# Reading a nanobody interface on septicolysin

A tryptophan near the C-terminus of the bacterial protein septicolysin offered a broad aromatic surface within a mostly helical site. Around it lay leucines, arginines and glutamates.

Target sequence: MKLAEALLLRSEYQTQLESLEERISSNLKIQEGDTPTEDPKELLQRAEALSGELCTLVQRINRTNHALTLEGGETLSDALARRDMLRTRRQMLSRLIQTANQRDYRLTHSEVRMVLTLDLGALQREMDRLSKEFRELDTRIQGLNWTCDLLD

Starting nanobody: QVQLQESGGGLVQAGGSLRLSCAASGTSISSYGAGWYRQAPGKERELVASINSGGETIYADSVKGRFTISRDNAKNTVYLQMNSLKPEDTAVYYCAVFNLDDFYSGRIKYYWGQGTQVTVSS

The predicted pose of the binder on its target:
């Protein structure tokens, strides 16, 4: 299977495992004389089997991320970390710009003039640069995800 | 807020063809991944086909060579061409879109359609 297919399947397995837990919980206690809507023992066996499959899938994904490389020799694992940090830096700049644009409605006994200590234009330009770098890197990562096979 | 509307389902004889459409509204899906999932009675929902923003595709083994996923970003629409249909293809088919950035977060955030029934008679 392709790496992208495995990543989608991992998400589906995680969703199924949560659903099974909820279904077990809904049938764990019943009124005396009632019958559970679903057999919680069977559901628990399915959850145990699914968690084993999920563990194996995650291990294969991790091995594949460490083995695949982008052009230039960077591993997919390292590229993902760098991409995630680009996103984090952009989000931080976005929040800082938002904070800088907020009005201060506080009144005090002494007037306190608020001044900016950073150049907002420079922050905006850096945010744009990070956005471009993120998109370029993510395009290369997605290319590998959808074309390369999941390793054993 | 992405809203998805499937169409093109129905009853078809084995060996026949259907084309499913998934029209998106509320925002452009051009930067999103998209996919078709199906769920037969008593079974878990399964991936049928998926397409990324660059047009690269993946297929479940059970549909390879018979089904084709495509997208038209100008129409904000995703398609599933289903050829050589079998009774085993009988299911409710769901369109989904997802943010490609979320692949490695552990939880992919999906926007789902309501589903369209496909029934293949023998």
């Amino acid at each position: 299977m392709k790496l992208a297919e495995a990543l989608l399947l991992r998400s589906e397995y995680q969703t199924q495992l949560e659903s099974l837990e909820e279904r077990i919980s809904s049938n764990l206690k019943i009124q005396e004389g009632d019958t559970p809507t679903e057999d919680p023992k069977e559901l628990l066996q399915r959850a145990e089997a699914l968690s084993g499959e999920l563990c194996t899938l995650v291990q294969r994904i991790n091995r594949t991320n460490h083995a695949l490389t982008l052009e230039g020799g960077e591993t997919l694992s390292d590229a993902l970390a760098r991409r995630d940090m680009l996103r984090t830096r952009r989000q931080m700049l976005s929040r800082l710009i938002q904070t800088a644009n907020q009005r201060d409605y506080r009144l005090t006994h002494s007037e306190v003039r608020m001044v900016l200590t950073l150049d907002l234009g420079a922050l905006q330009r850096e945010m744009d640069r990070l956005s471009k770098e993120f998109r370029e890197l993510d395009t290369r990562i997605q290319g590998l995800n959808w074309t390369c096979d999941l390793l054993d | 807020q992405v809203q998805l509307q499937e169409s093109g389902g129905g009853l078809v004889q084995a060996g026949g063809s259907l084309r499913l459409s998934c029209a998106a509204s509320g925002t452009s899906i051009s930067s999103y991944g998209a996919g078709w999932y199906r769920q037969a009675p008593g079974k878990e929902r399964e991936l049928v086909a998926s397409i990324n923003s660059g047009g690269e595709t993946i297929y479940a083994d059970s549909v390879k060579g018979r089904f084709t996923i495509s997208r038209d970003n100008a129409k904000n629409t995703v398609y599933l061409q289903m050829n050589s249909l079998k009774p085993e293809d009988t299911a409710v088919y769901y369109c989904a879109v997802f943010n490609l950035d979320d692949f490695y977060s552990g939880r992919i955030k999906y926007y789902w359609g309501q589903g369209t029934q496909v029934t293949v008679s023998s």

Numbering runs sequentially along each chain, without an antibody scheme. All structures, and all judgments of whether binding rose, fell or held, came from computation rather than measurement.

Initially, the binder's CDR2 loop gathered around that tryptophan, target W146, while CDR3 reached from it to target L7, L8 and several polar residues. Each variant was built on the best design so far, called the working design, and compared with it.

## T57Y and D101E

Checked in silico, T57Y with D101E looked like an upgrade. In CDR3, D101 had sat near the like-charged target D138. Glutamate kept the packing on target F134 and the backbone hydrogen bond to target R87, and added a salt bridge to that arginine. Its extra carbon plausibly carried the charge toward a suitable partner. CDR2 position 57 only grazed target W146 either way. Both substitutions were kept, their contributions unseparated.

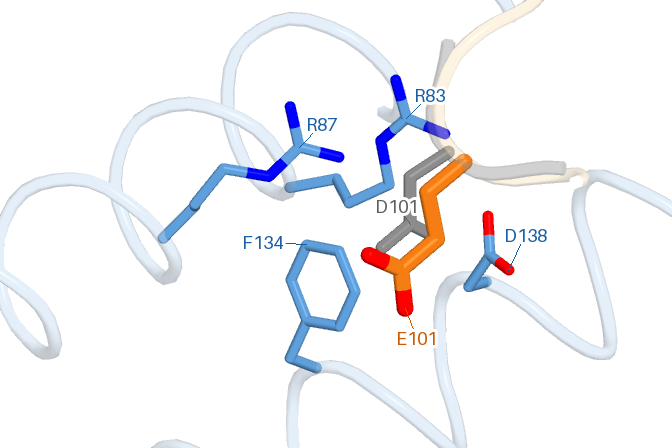
D101E near target R83, R87, F134 and D138, with the old side chain gray, the new one orange and target residues blue. Only one of the repeated predictions is pictured each time, with dashes for its possible hydrogen bonds; the text counts only contacts that most of the models share.

## E56Y and Y110K

Consider E56Y with Y110K, which was predicted to help binding. In CDR2, glutamate had rested on target W146 alone, whereas the tyrosine ring also covered G143 and T147. In CDR3, lysine replaced a scarcely engaged tyrosine, hydrogen-bonding to target S11 and pairing with the acidic E12. Elsewhere, binder Y37 met target E12, and binder D102 formed a salt bridge with target R87. Either substitution could have helped, and both were carried forward.

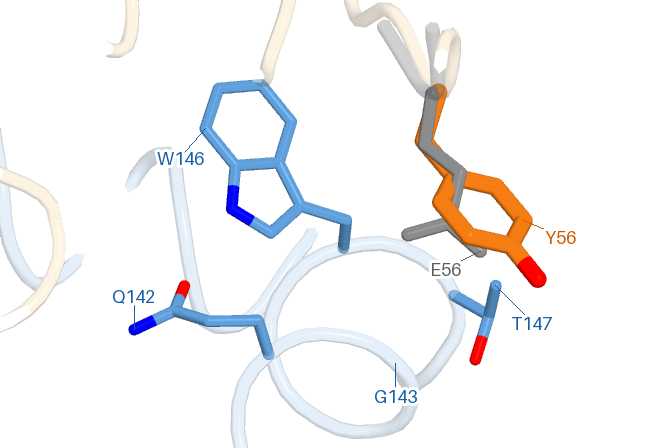
E56Y beside target Q142, G143, W146 and T147.

## E101I and R107V

Adding E101I and R107V was expected to make binding much weaker. Isoleucine preserved the contacts with target R83 and F134, but removed an acid from an arginine-rich neighborhood. Further along CDR3, R107 had hydrogen-bonded to target T15 and formed a salt bridge with E18; short, neutral valine hardly reached the surface. Lost charge pairing was a likely cause, and the pair was dropped.

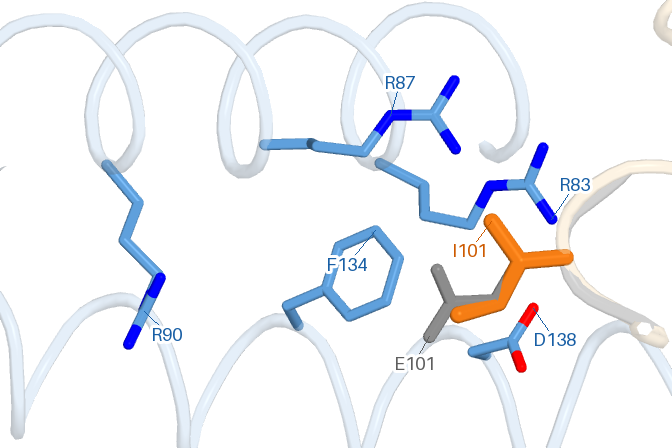
E101I among target R83, R87, R90, F134 and D138.

## N52L and F98M

Against the working design, predicted binding of the N52L and F98M variant was far worse. N52 in CDR2 had lain against target W146, and F98 in CDR3 against target L8. The variant had no reliable bound pose, so its contacts could not show which substitution mattered. Neither was kept.

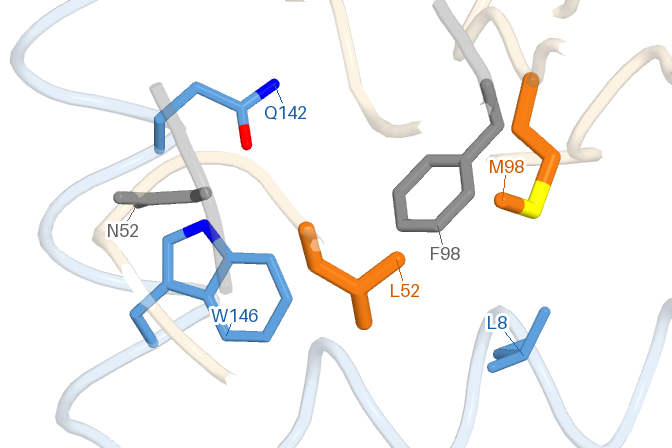
N52L and F98M with target L8, Q142 and W146.

## S50Y and Y104L

For S50Y with Y104L, the computed verdict was a severely impaired binder. Small S50 in CDR2 had touched target W146. Y104 in CDR3 had packed against target L7 and L80 and hydrogen-bonded to N65 and N145. Crowding at 50 or losing the ring and hydroxyl at 104 might have been responsible, but no dependable pose emerged to tell. The variant was discarded.

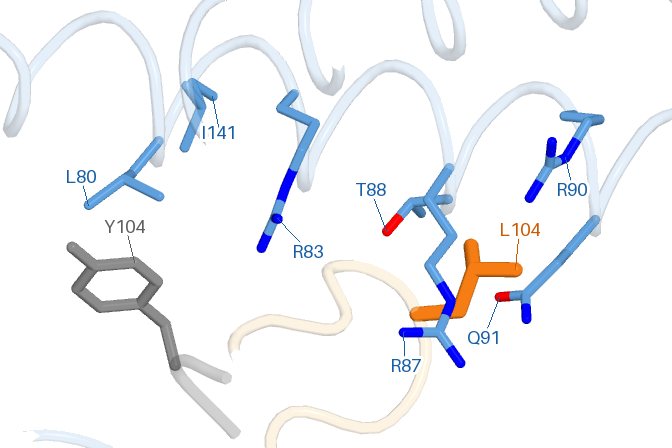
Y104L laid onto the earlier design's pose, with target L80, R83, R87, T88, R90, Q91 and I141.

## G54L

Modelled alone, G54L looked like an improvement. This CDR2 glycine had made no consistent contact, whereas leucine packed against target T139. The added nonpolar surface probably extended the interface along the helix bearing target W146. L54 joined the working design.

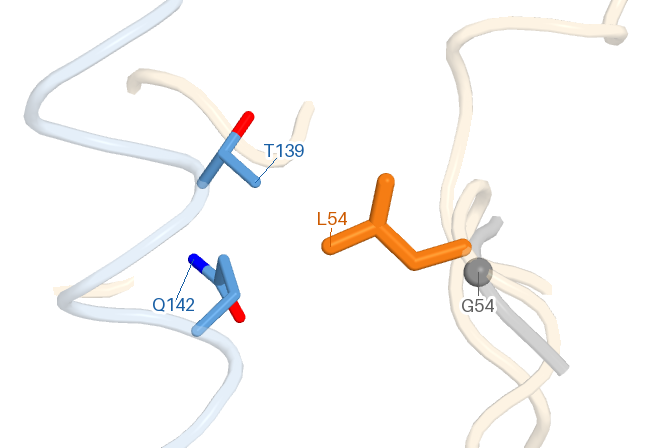
G54L near target T139 and Q142.

## F103Y

Take F103Y, which was predicted to hurt binding. The CDR3 phenylalanine had nestled among target A4, L7, L8 and W146. Tyrosine lay against target N65 and L80 instead. Binder N52 and Y104 found new contacts, but Y104 left target L7, and binder E101 lost its salt bridge to target R90. The nonpolar pocket apparently accommodated a hydroxyl poorly, and phenylalanine stayed.

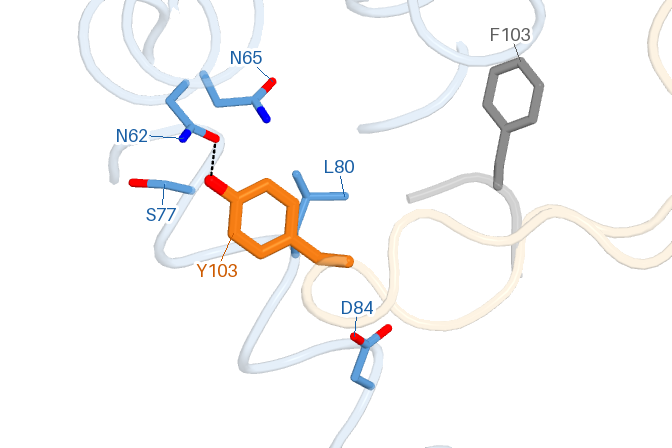
F103Y near target N62, N65, S77, L80 and D84, with the old binder laid onto the new pose.

## F103H and I108V

Introducing F103H and I108V was expected to weaken binding. Histidine kept target L7 but abandoned A4, L8 and W146, reaching L80 and hydrogen-bonding to R10, N65 and N145. Binder L100 gained contacts, while E101 lost its links to target R87 and R90. At CDR3 position 108, valine held target S11 as isoleucine had. Suspicion therefore fell on the polar ring, though it was not isolated. Both were rejected.

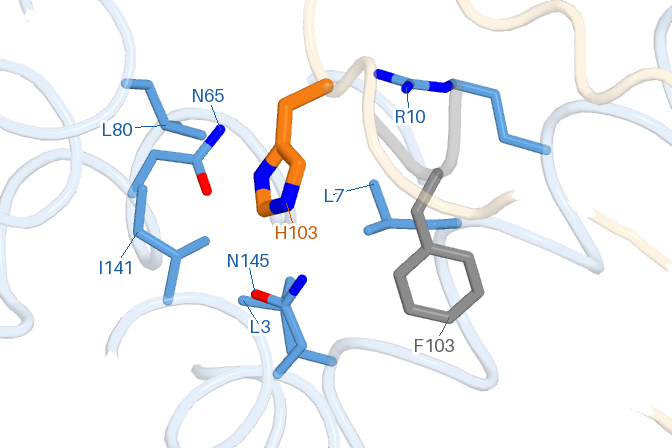
F103H with target L3, L7, R10, N65, L80, I141 and N145, the old binder laid onto the new pose.

## N52V

Compared with the working design, N52V was computed to bind far worse. Asparagine had packed on target W146; with valine, no trustworthy pose was found. This single substitution showed that position 52 was sensitive by itself. Since the leucine-bearing variant had also lost its pose, the small polar amide may have supported the loop's shape in a way branched hydrocarbons could not. N52 remained.

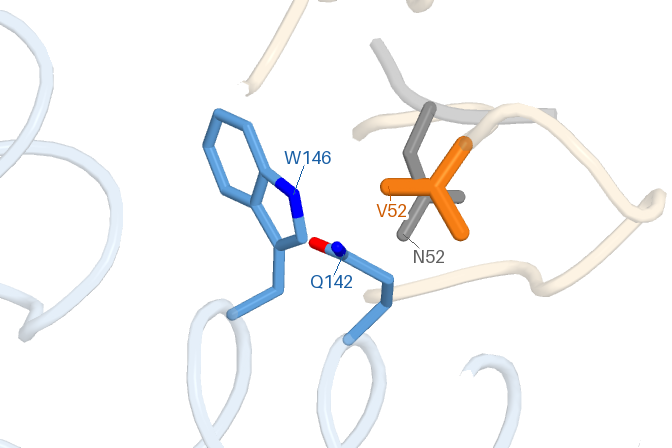
N52V beside target Q142 and W146.

## Y57Q, G106D and R107K

The predicted verdict on Y57Q, G106D and R107K together was an improved binder. In CDR3, G106 had made a backbone hydrogen bond to target Q14; aspartate instead formed a salt bridge with target R10. Lysine preserved position 107's salt bridge to target E18 and also packed against it. Position 57 stayed peripheral, and framework L47 gained contact with target L8. The new charge pair was a plausible contributor, but all three substitutions advanced together.

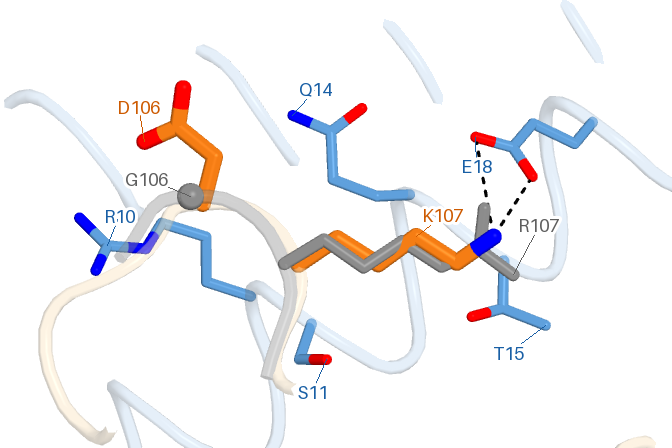
R107K and G106D with target R10, S11, Q14, T15 and E18.

## S105Q

In silico, S105Q looked like an even trade. Both residues at this CDR3 position hydrogen-bonded to target R10 through the backbone, which probably made the side chain matter little. Serine was retained.

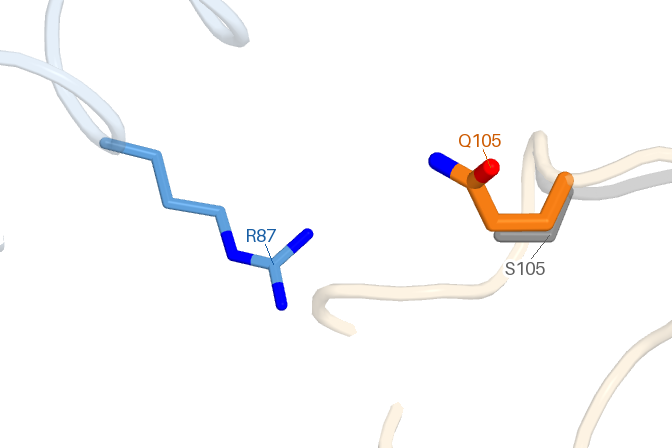
S105Q shown with target R87.

## L100T and Y104L

Now consider L100T with Y104L, predicted to harm binding. In CDR3, L100 had packed on target Q142, which threonine merely brushed. Y104 had contacted target L7, L80 and I141 and hydrogen-bonded to R10 and N145; leucine touched only target D84. Binder F103 also lost target W146, and binder L47 lost target L8. Both smaller side chains seemed to fill the site less well, and neither was adopted.

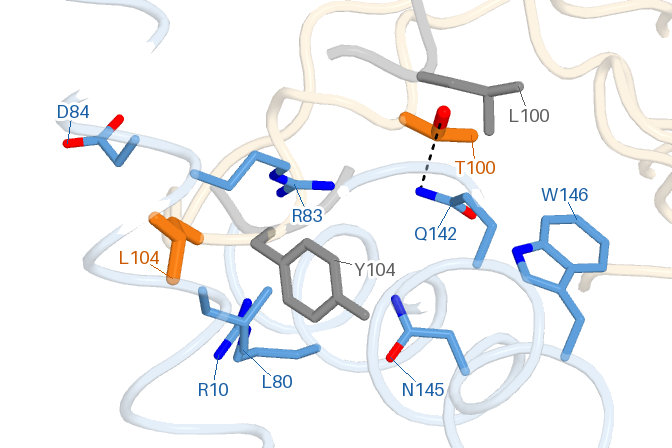
Y104L and L100T with target R10, L80, R83, D84, Q142, N145 and W146.

## S50D and D102Y

Adding S50D and D102Y was expected to loosen binding greatly. Aspartate at 50 placed a charge against target L8 and W146, likely a poor environment for it. In CDR3, tyrosine at 102 packed on target R87 and hydrogen-bonded to Q91, but gave up the salt bridge to R87. Framework Y37, E44 and L47 also lost packing contacts. Either substitution could have been costly, and both were dropped.

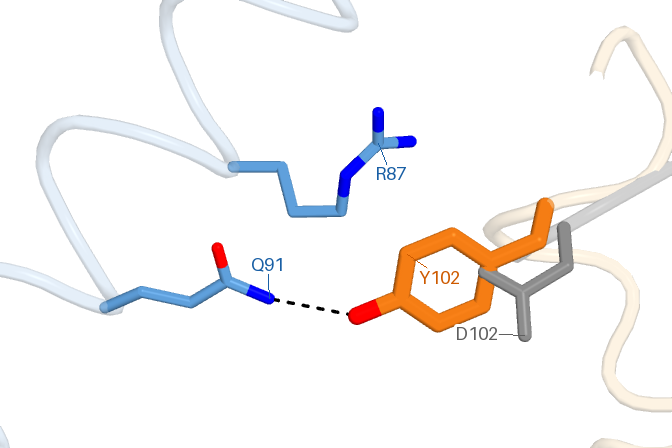
D102Y beside target R87 and Q91.

## Q57T and F103Y

Set against the working design, Q57T with F103Y was predicted to bind worse. Threonine, like glutamine, only skimmed target W146. This time Y103 stayed on target L7 and W146 but lost A4 and L8, while binder L47 and K107 also lost packing. The result agreed with F103Y alone, again suggesting that the hydroxyl was a poor fit. The working design stood.

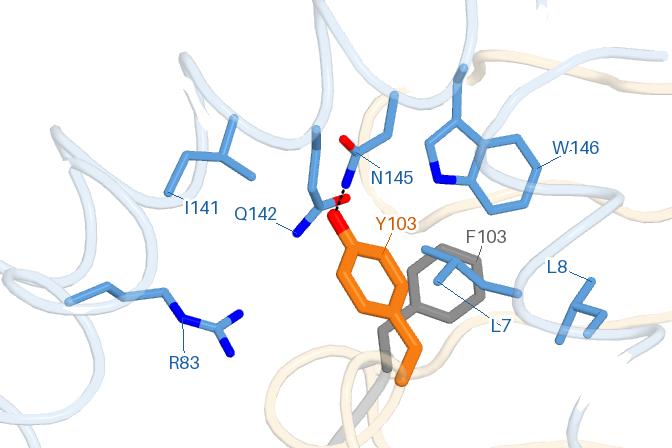
F103Y with target L7, L8, R83, I141, Q142, N145 and W146.

## Y56F

For Y56F, the computed verdict was an equivalent binder. Phenylalanine covered target G143, W146 and T147 just as tyrosine had, suggesting that the ring supplied the contact and the hydroxyl was dispensable. Y56 was left in place.

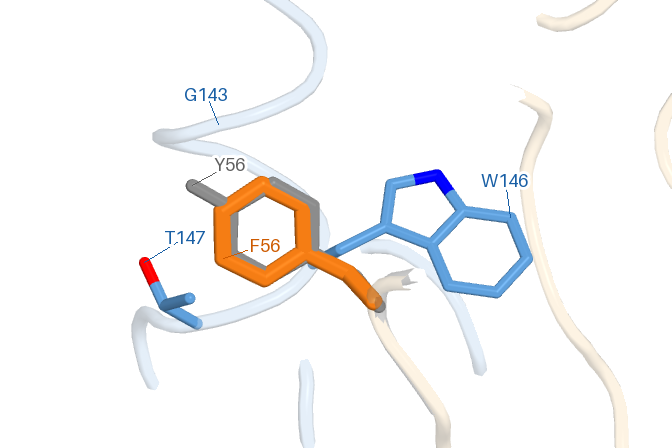
Y56F against target G143, W146 and T147.

## What the target favored

The best design overall carried G54L, E56Y, T57Q, D101E, G106D, R107K and Y110K. It was predicted to bind far better than the starting nanobody, with a confidently modelled interface.

Final sequence: QVQLQESGGGLVQAGGSLRLSCAASGTSISSYGAGWYRQAPGKERELVASINSLGYQIYADSVKGRFTISRDNAKNTVYLQMNSLKPEDTAVYYCAVFNLEDFYSDKIKKYWGQGTQVTVSS

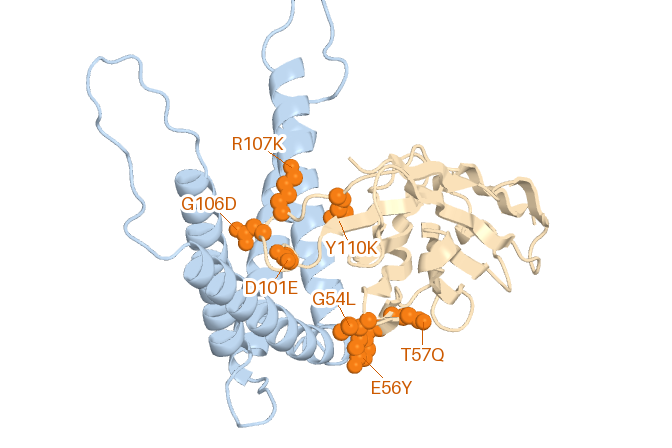
The final complex, with the target pale blue, the binder pale orange and side chains differing from the start as orange spheres.

The predictions favored close packing around target W146: serine at binder position 50, asparagine at 52, and tyrosine or phenylalanine at 56, with leucine at 54 reaching target T139. In CDR3, they favored phenylalanine at 103 against target A4, L7, L8 and W146, flanked by L100 and Y104.

Around this core, the favored designs matched charges. Binder E101, D102 and D106 met target R90, R87 and R10, while binder K107 and K110 met target E18 and E12. Most of this evidence came from combined substitutions. Positions 57 and 105 appeared less demanding.

The predictions argued against polar rings at 103 and branched nonpolar residues at 52. Less certainly, they also disfavored bulk or charge at 50, smaller side chains at 100 and 104, and removal of the CDR3 charges.